# Nanobody design against a HicA family toxin

The target was a type II toxin-antitoxin system HicA family toxin from Lacticaseibacillus.

Target sequence: MSQIDKLEVKIRRNPRQVTFREMRRLLENYGFKVVNDTGGSHYIVYNPSLDYPMKPLPDHGKNLKSYLVRYFLNAIDDLKN

Starting nanobody, numbered sequentially along the chain: QVQLQESGGGSVQAGGSLKLSCAASGRPVSALLLGWFRQAPGQDREFVATITRGDTTYYADSVKGRFTISRDNAKNTGYLQMNSLKPEDTAVYYCAAVDPDAGSGGRPTAYWGQGTQVTVSS

Predicted complex (target, then binder):
């Protein structure tokens, strides 16, 4: 099992304990882009292969809100079909 | 080299309407993913609406049915029509763009405007 596969299992088991870096790494593995403005701190998630809406990904040094983690996990599940 | 300038903010009473504009330069808006986000004091920046290059639109549940995102390619401008405004819509509204064709040349792929204040009083 790869490191990214282990990360996905960890995130799915506990979406309340997911950092910005962990979510970014998982999203990028599935082809999402995680970008910010020039010199800014506000990140946007989008997927150039899909018509998914742009969503913010906060980098505040705290765990992400679990509803946002679940939203992105659902988006990843849609890709697997 | 995309620059975004929001306008059209202001103060209105609950139930009122405002139309925000997002003037773009450096790239045609037809080549961009455009979105509107908002931020109330002490909160994270929140998604409001987005329009894809193929004119598909998405809205946050809190604004669906009340807000309409659009663009005018001839004026190189995006819009957010806000109807039935509520006090909880009070925030700074930001236009954002993603240039999916920016490539791997070190160019930014995301751009933000400076924001425009919307205040809805009851």
């Amino acid at each position: 099992m790869s490191q990214i596969d282990k990360l996905e299992v960890k995130i799915r088991r506990n979406p309340r304990q997911v950092t910005f870096r962990e979510m970014r790494r998982l999203l990028e593995n599935y082809g999402f882009k995680v970008v910010n403005d020039t010199g800014g701190s506000h990140y946007i998630v989008y997927n150039p292969s899909l018509d998914y809406p742009m969503k913010p990904l906060p980098d505040h040094g705290k765990n992400l809100k679990s509803y946002l983690v679940r939203y992105f996990l659902n988006a990843i599940d849609d890709l697997k079909n | 080299q995309v620059q975004l300038q929001e306008s059209g903010g202001g103060s209105v009473q609950a139930g009122g309407s405002l139309k925000l504009s997002c003037a773009a330069s450096g790239r045609p808006v037809s080549a961009l993913l455009l979105g509107w986000f908002r931020q109330a004091p002490g909160q994270d920046r929140e998604f409001v609406a987005t329009i894809t290059r193929g004119d598909t639109t998405y809205y946050a549940d809190s604004v669906k049915g009340r807000f309409t995102i659009s663009r005018d390619n001839a004026k190189n401008t995006g819009y957010l029509q806000m109807n039935s405004l509520k006090p909880e819509d009070t925030a700074v509204y930001y236009c954002a763009a993603v240039d999916p064709d920016a490539g791997s040349g070190g160019r930014p792929t995301a751009y933000w405007g400076q924001g425009t204040q919307v205040t809805v009083s009851s």

All structures and binding effects described here are model predictions, and none was measured experimentally.

## CDR2 and the target's D51 loop

The first candidate carried T52Q and Y58W in CDR2, and its predicted recognition of the target improved over the starting design. Binder T52 had hydrogen-bonded to target D51. The longer glutamine still touched D51 but bonded to the backbone of target Y52, while tryptophan, like tyrosine, packed on target P53. Binder T56 gained contact with D51, and binder T50 shifted from P53 to target M54. Glutamine's reach and tryptophan's broader ring may both have helped. This candidate became the reference, the best design so far and the basis for further mutations.

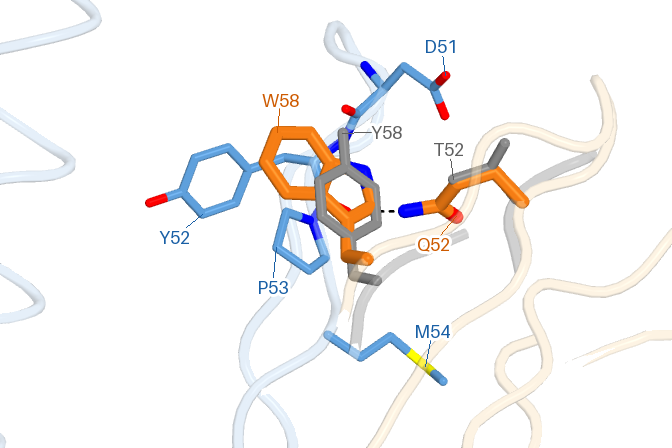
T52Q and Y58W beside target D51, Y52, P53 and M54, with old side chains in gray, new ones in orange and target residues in blue. Dashes in these pictures mark polar contacts in a single prediction; the text follows the consensus of the predictions, so the two can differ.

The variant combining W58M with A110H in CDR3 was predicted to lose much of its affinity. Binder W58 had rested on target P53, and binder A110 on target V35 and N36, but the variant could not be placed reliably. Losing a ring that stacks well on proline, or crowding alanine's site, could each explain this.

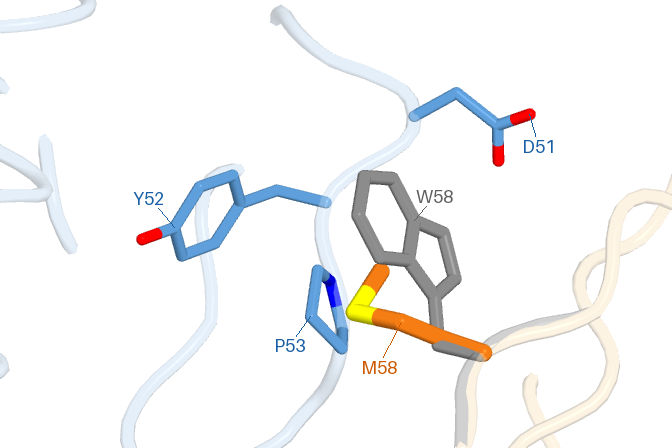
W58M near target D51, Y52 and P53, with the variant laid onto the earlier pose.

## CDR1, CDR3 and the surface around target Y46 and M54

L33V, in CDR1, was flagged for a possible affinity loss. Leucine had packed against target Y46 and M54, whereas valine left the binding pose uncertain. Both are hydrophobic, so the shorter, beta-branched valine probably lacked the reach or shape to cover these residues.

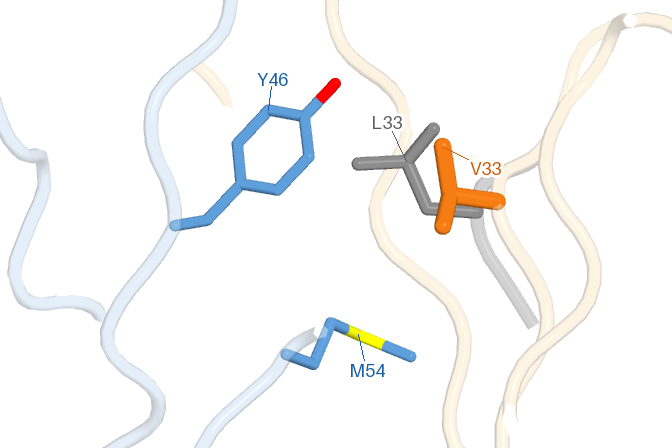
L33V beside target Y46 and M54.

With T109V in CDR3, predicted recognition was poorer than in the reference. Neither threonine nor valine touched the target consistently, and a salt bridge appeared elsewhere, between binder D44 and target K65. These contacts did not explain the decline.

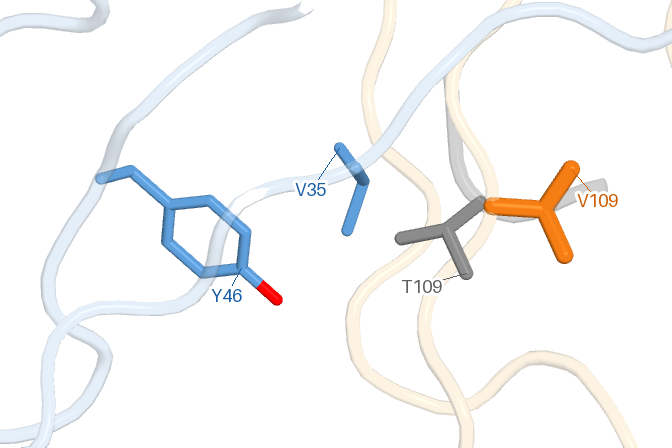
T109V with target V35 and Y46.

The CDR1 candidate with L33N and G35N was predicted to lose affinity sharply, and no dependable pose emerged. Binder L33 had covered target Y46 and M54, while binder G35 had only grazed M54. Amides are costly to bury without hydrogen-bond partners, so either asparagine may have suited this largely nonpolar surface poorly.

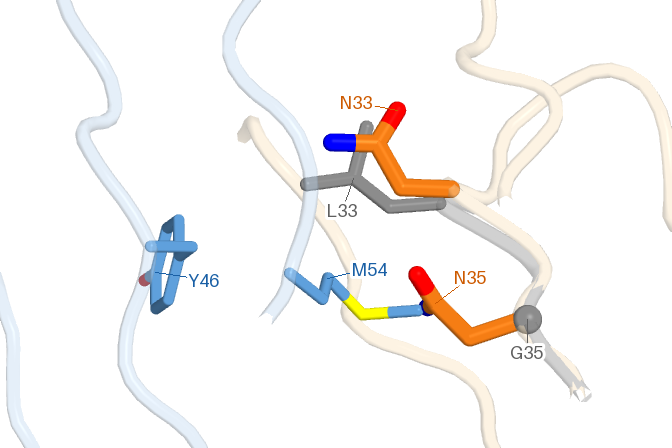
L33N and G35N near target Y46 and M54, with the variant laid onto the earlier pose.

For P100R in CDR3, the model pointed to an affinity loss. Arginine, like proline, only brushed target Y46. Binder V98 gained contact with target V35, and binder A110 formed a backbone hydrogen bond with target N36, but binder T56 lost touch with target D51. Proline restrains a loop's backbone, so removing it may have cost more than these shifts returned.

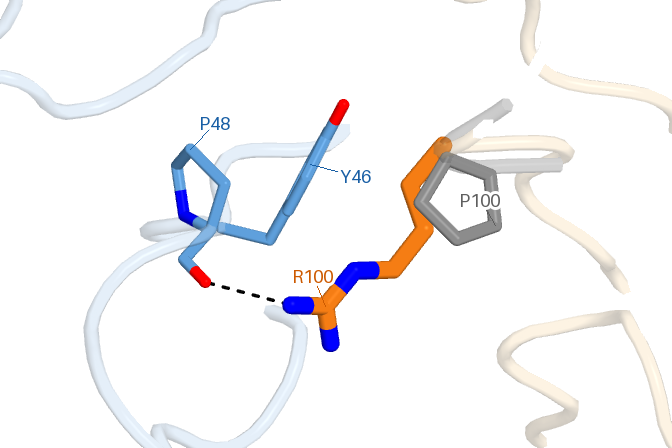
P100R near target Y46 and P48.

In the candidate pairing T50W in CDR2 with A110Y, predicted recognition was far poorer than in the reference. Binder T50 had packed on target M54, and binder A110 on target V35 and N36. With large aromatics replacing both small residues, the complex had no well-defined arrangement, plausibly because one or both rings did not fit.

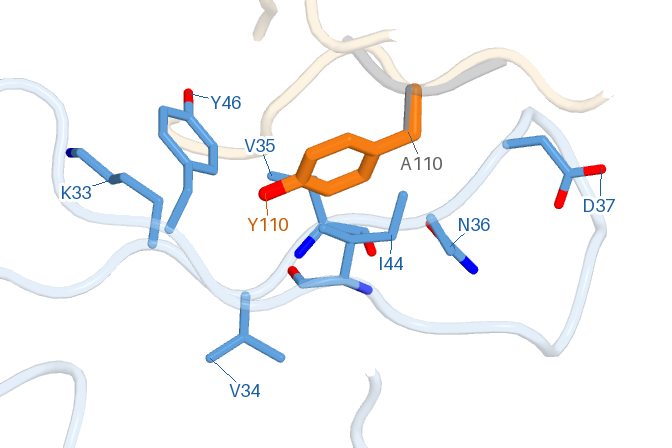
A110Y near target V35, N36, D37, I44 and Y46, with the variant laid onto the earlier pose.

The variant with G35T and, at the base of CDR3, A96V was expected to lose a great deal of affinity. Binder G35 had lightly touched target M54, and binder A96 both I44 and M54. Enlarging them gave no trustworthy pose, suggesting that light contact need not mean spare room.

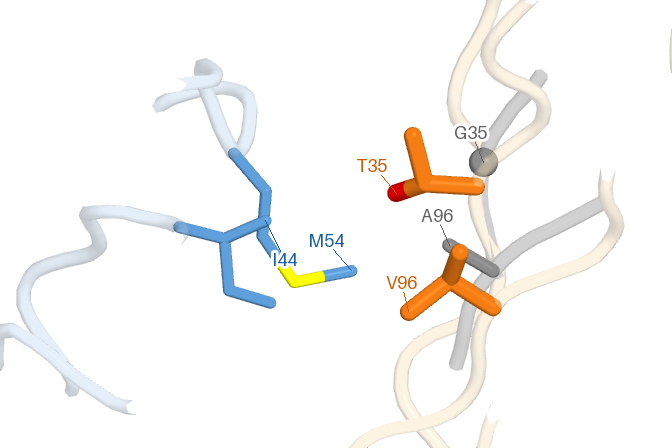
G35T and A96V near target I44 and M54.

G35L together with T109V drew a prediction of severe affinity loss, again without a settled pose. T109V alone had caused a smaller decline and preserved the pose, which implicated G35L in the extra damage. Leucine would suit target M54 chemically, so its bulk was the likelier problem.

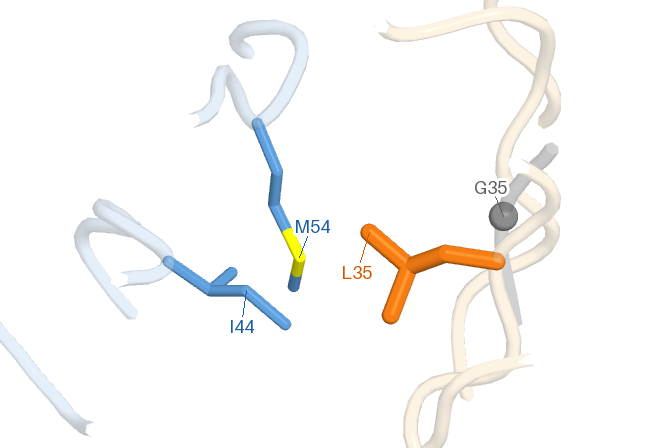
G35L near target I44 and M54.

With L34Y and G35P in CDR1, modelled recognition fell below that of the reference. Both original residues had just grazed target M54, and the variant's placement was uncertain. Tyrosine adds bulk, while proline removes a backbone hydrogen-bond donor, so either could have disturbed the strand supporting binder L33.

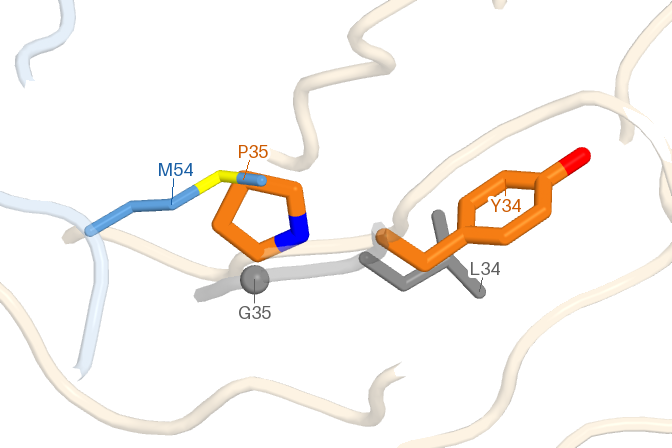
L34Y and G35P near target M54.

The T109S and A110F variant was predicted to lose affinity heavily and could not be docked convincingly. Binder T109 had made no lasting contact, whereas A110 had sat against target V35 and N36. Histidine, tyrosine and phenylalanine at binder position 110 had now each accompanied a large decline. This suggested limited space, although each came with another mutation.

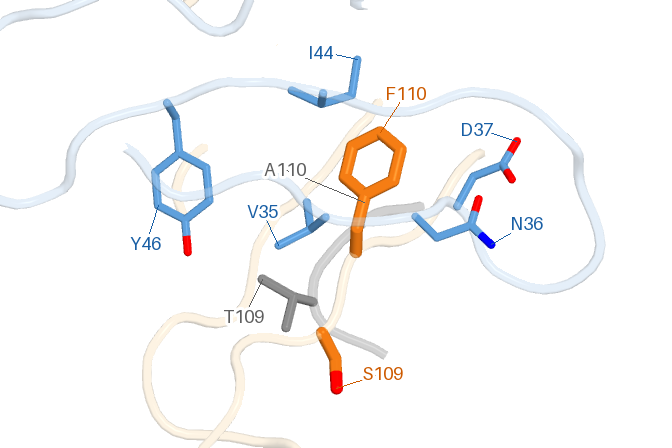
T109S and A110F near target V35, N36, D37, I44 and Y46.

## The target's stretch from Y46 to M54

The reversion W58Y, combined with P100L, was flagged for a possible affinity loss. Tyrosine still packed on target P53, and leucine engaged target Y46 more fully than proline had. Binder A110 also gained contacts with target N36 and I44, but binder T56 lost its hydrogen bond and packing with target D51. A looser hold by CDR2 may have outweighed the gains in CDR3.

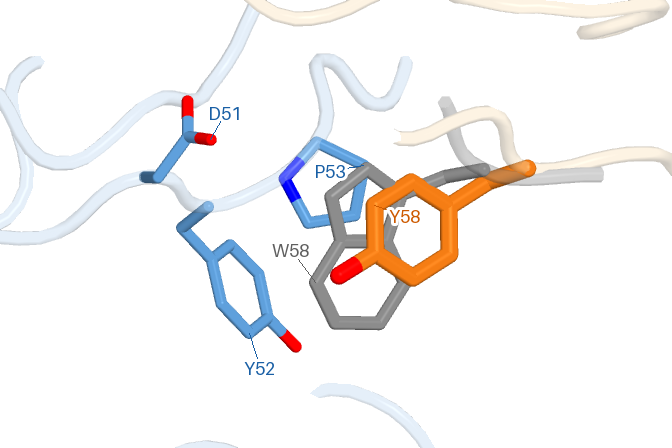
W58Y beside target D51, Y52 and P53.

In the L33G and P100K variant, predicted recognition was far below that of the reference, with no credible pose. Glycine removed the side chain that had packed on target Y46 and M54, while lysine put a flexible, charged group where proline had brushed Y46. Earlier single mutations at both positions had been unfavorable, so both may have contributed.

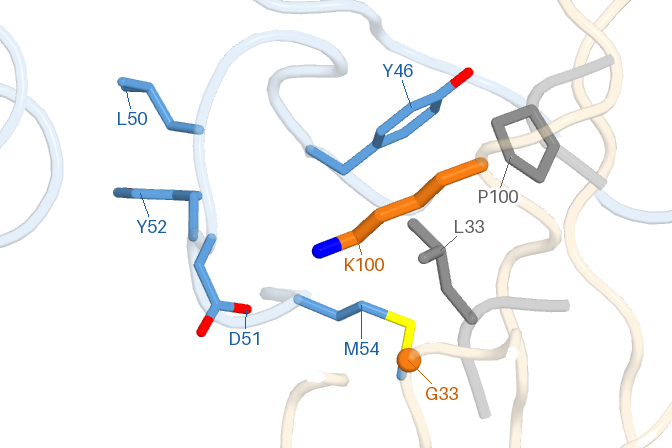
L33G and P100K near target Y46, L50, D51, Y52 and M54.

The candidate carrying W58R and T109Y was predicted to suffer a large drop in affinity, and its pose was unresolved. Arginine replaced the ring on target P53, and tyrosine added bulk at a binder position without stable target contact. Their effects could not be separated.

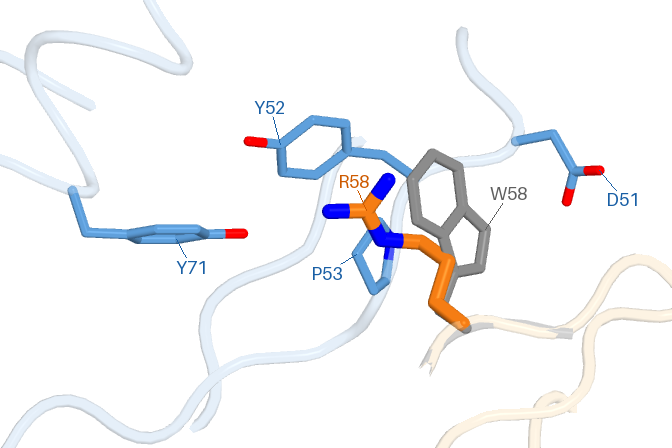
W58R near target D51, Y52, P53 and Y71, with the variant laid onto the earlier pose.

For T56R with W58R, both in CDR2, the forecast was an affinity loss. Binder R56 replaced threonine's hydrogen bond to target D51 with a salt bridge. Binder R58 kept the packing on target P53 and bonded to the backbone of D51. Arginine at position 58 was thus compatible with a defined pose, but the new polar contacts may not have repaid the loss of tryptophan's broad surface.

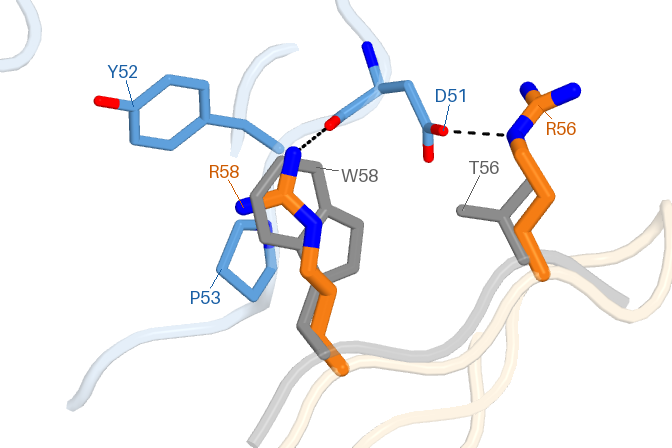
T56R and W58R beside target D51, Y52 and P53.

## CDR3 along the target's strands

With D101L and P108G, predicted recognition improved over the reference. Binder position 101 made no consistent contact as either residue, while glycine at 108 came lightly against target V35 and Y46, which proline had not. The backbone of binder R107 gained a hydrogen bond to Y46, and binder A110 added a backbone bond to target N36 and packing on target I44.

Glycine's flexibility may have let CDR3 settle against the strands, though neither mutation was tested alone. The A110 contacts had also appeared in unfavorable candidates, so they were unlikely to be the whole explanation. Both mutations were carried into the new reference.

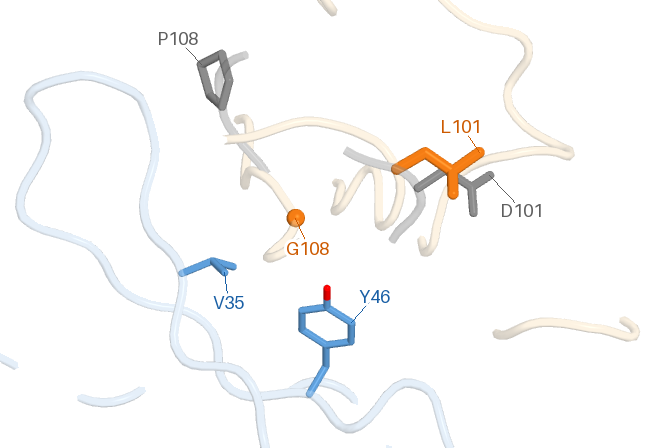
D101L and P108G with target V35 and Y46, with the old binder laid onto the new pose.

## Polar and nonpolar contacts around target D51 and M54

The T56K variant was predicted to gain affinity. Threonine had packed against target D51, whereas lysine formed a salt bridge with it, and binder Q52 added a hydrogen bond to the backbone of target M54. Complementary charge was the likely benefit. Arginine had made the same bridge in an unfavorable candidate, but that one had also lost W58. T56K joined the reference.

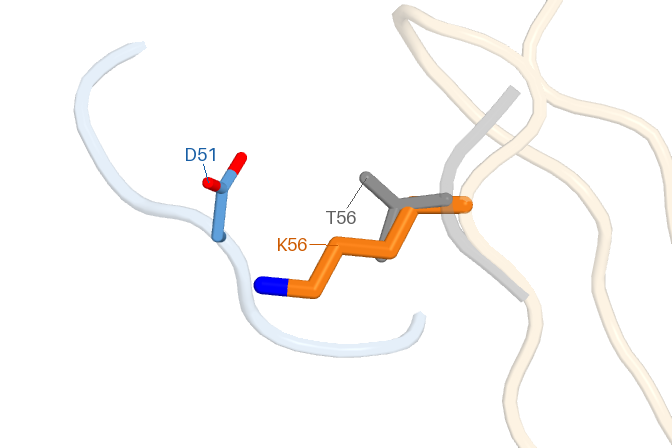
T56K beside target D51.

L33D was flagged for a possible large affinity loss. Aspartate gave up leucine's packing on target Y46 and scarcely reached target M54. Hydrogen bonds from binder R45 to target H42 and from binder Q52 to M54 also disappeared, and a new salt bridge between binder D44 and target K65 did not compensate. A short, charged side chain probably could not replace leucine's nonpolar cover.

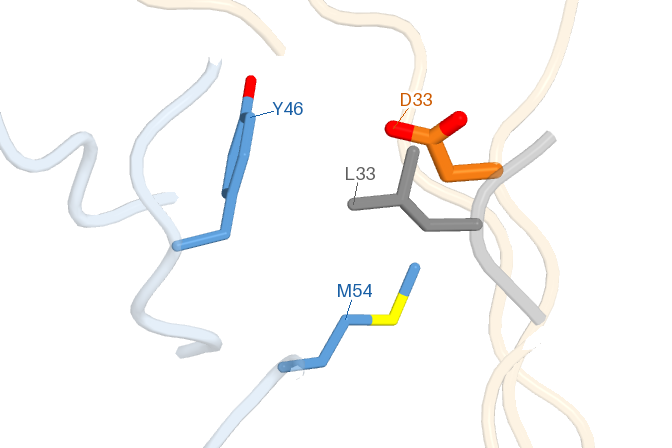
L33D beside target Y46 and M54.

In the Q52T reversion, predicted recognition was far poorer than in the reference. Glutamine had bonded to the backbone of target Y52 and M54 and packed on target P53. Threonine instead bonded to target D51, and the salt bridge from binder K56 to D51 was lost. This single mutation showed the value of glutamine in this background, probably because it reached the backbone and left D51 available to lysine.

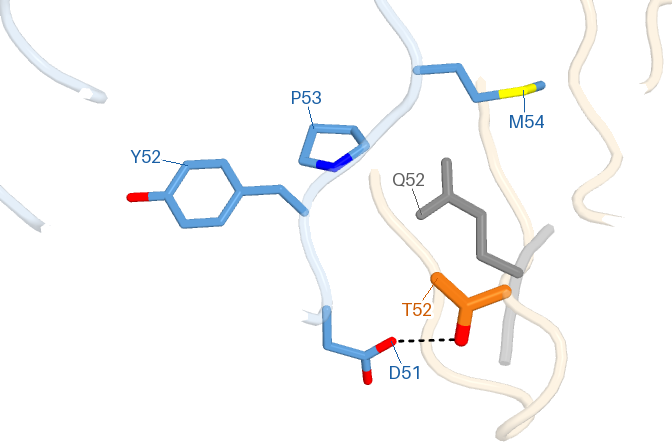
Q52T beside target D51, Y52, P53 and M54.

## What the target favors in a binder

The best design carried T52Q, T56K, Y58W, D101L and P108G. It was predicted to bind far better than the starting nanobody, with moderate confidence in the modelled interface.

Final sequence: QVQLQESGGGSVQAGGSLKLSCAASGRPVSALLLGWFRQAPGQDREFVATIQRGDKTWYADSVKGRFTISRDNAKNTGYLQMNSLKPEDTAVYYCAAVDPLAGSGGRGTAYWGQGTQVTVSS

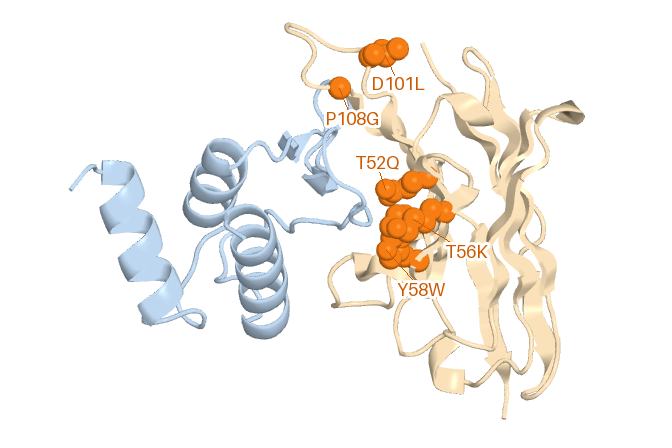
The whole final complex, with the target in pale blue, the binder in pale orange and side chains that differ from the start as orange spheres.

At the target's D51 loop, the predictions favored glutamine at binder position 52 for backbone hydrogen bonds and lysine at 56 for the salt bridge. Tryptophan at 58, packing on target D51, Y52 and P53, also appeared preferable, although it was never changed alone.

Over target Y46 and M54, they favored leucine at binder position 33, with proline at 100 nearby. Binder V98 and the framework residues F37, D44, R45, F47 and W112 made further contacts, from target H42 to H60, but were never varied. In CDR3, the favored combination was L101 with a flexible G108. In the final model, binder R107 formed a salt bridge with target E28 despite lying near the like charge of R24, and the small A110 fitted against target V35, N36 and I44.

The predictions argued against shorter or polar residues at binder position 33, threonine at 52, arginine at 100 and valine at 109. On the weaker evidence of paired mutations, they also discouraged replacing binder G35 or putting rings at 50 or 110, where a small side chain seemed to let the surfaces meet.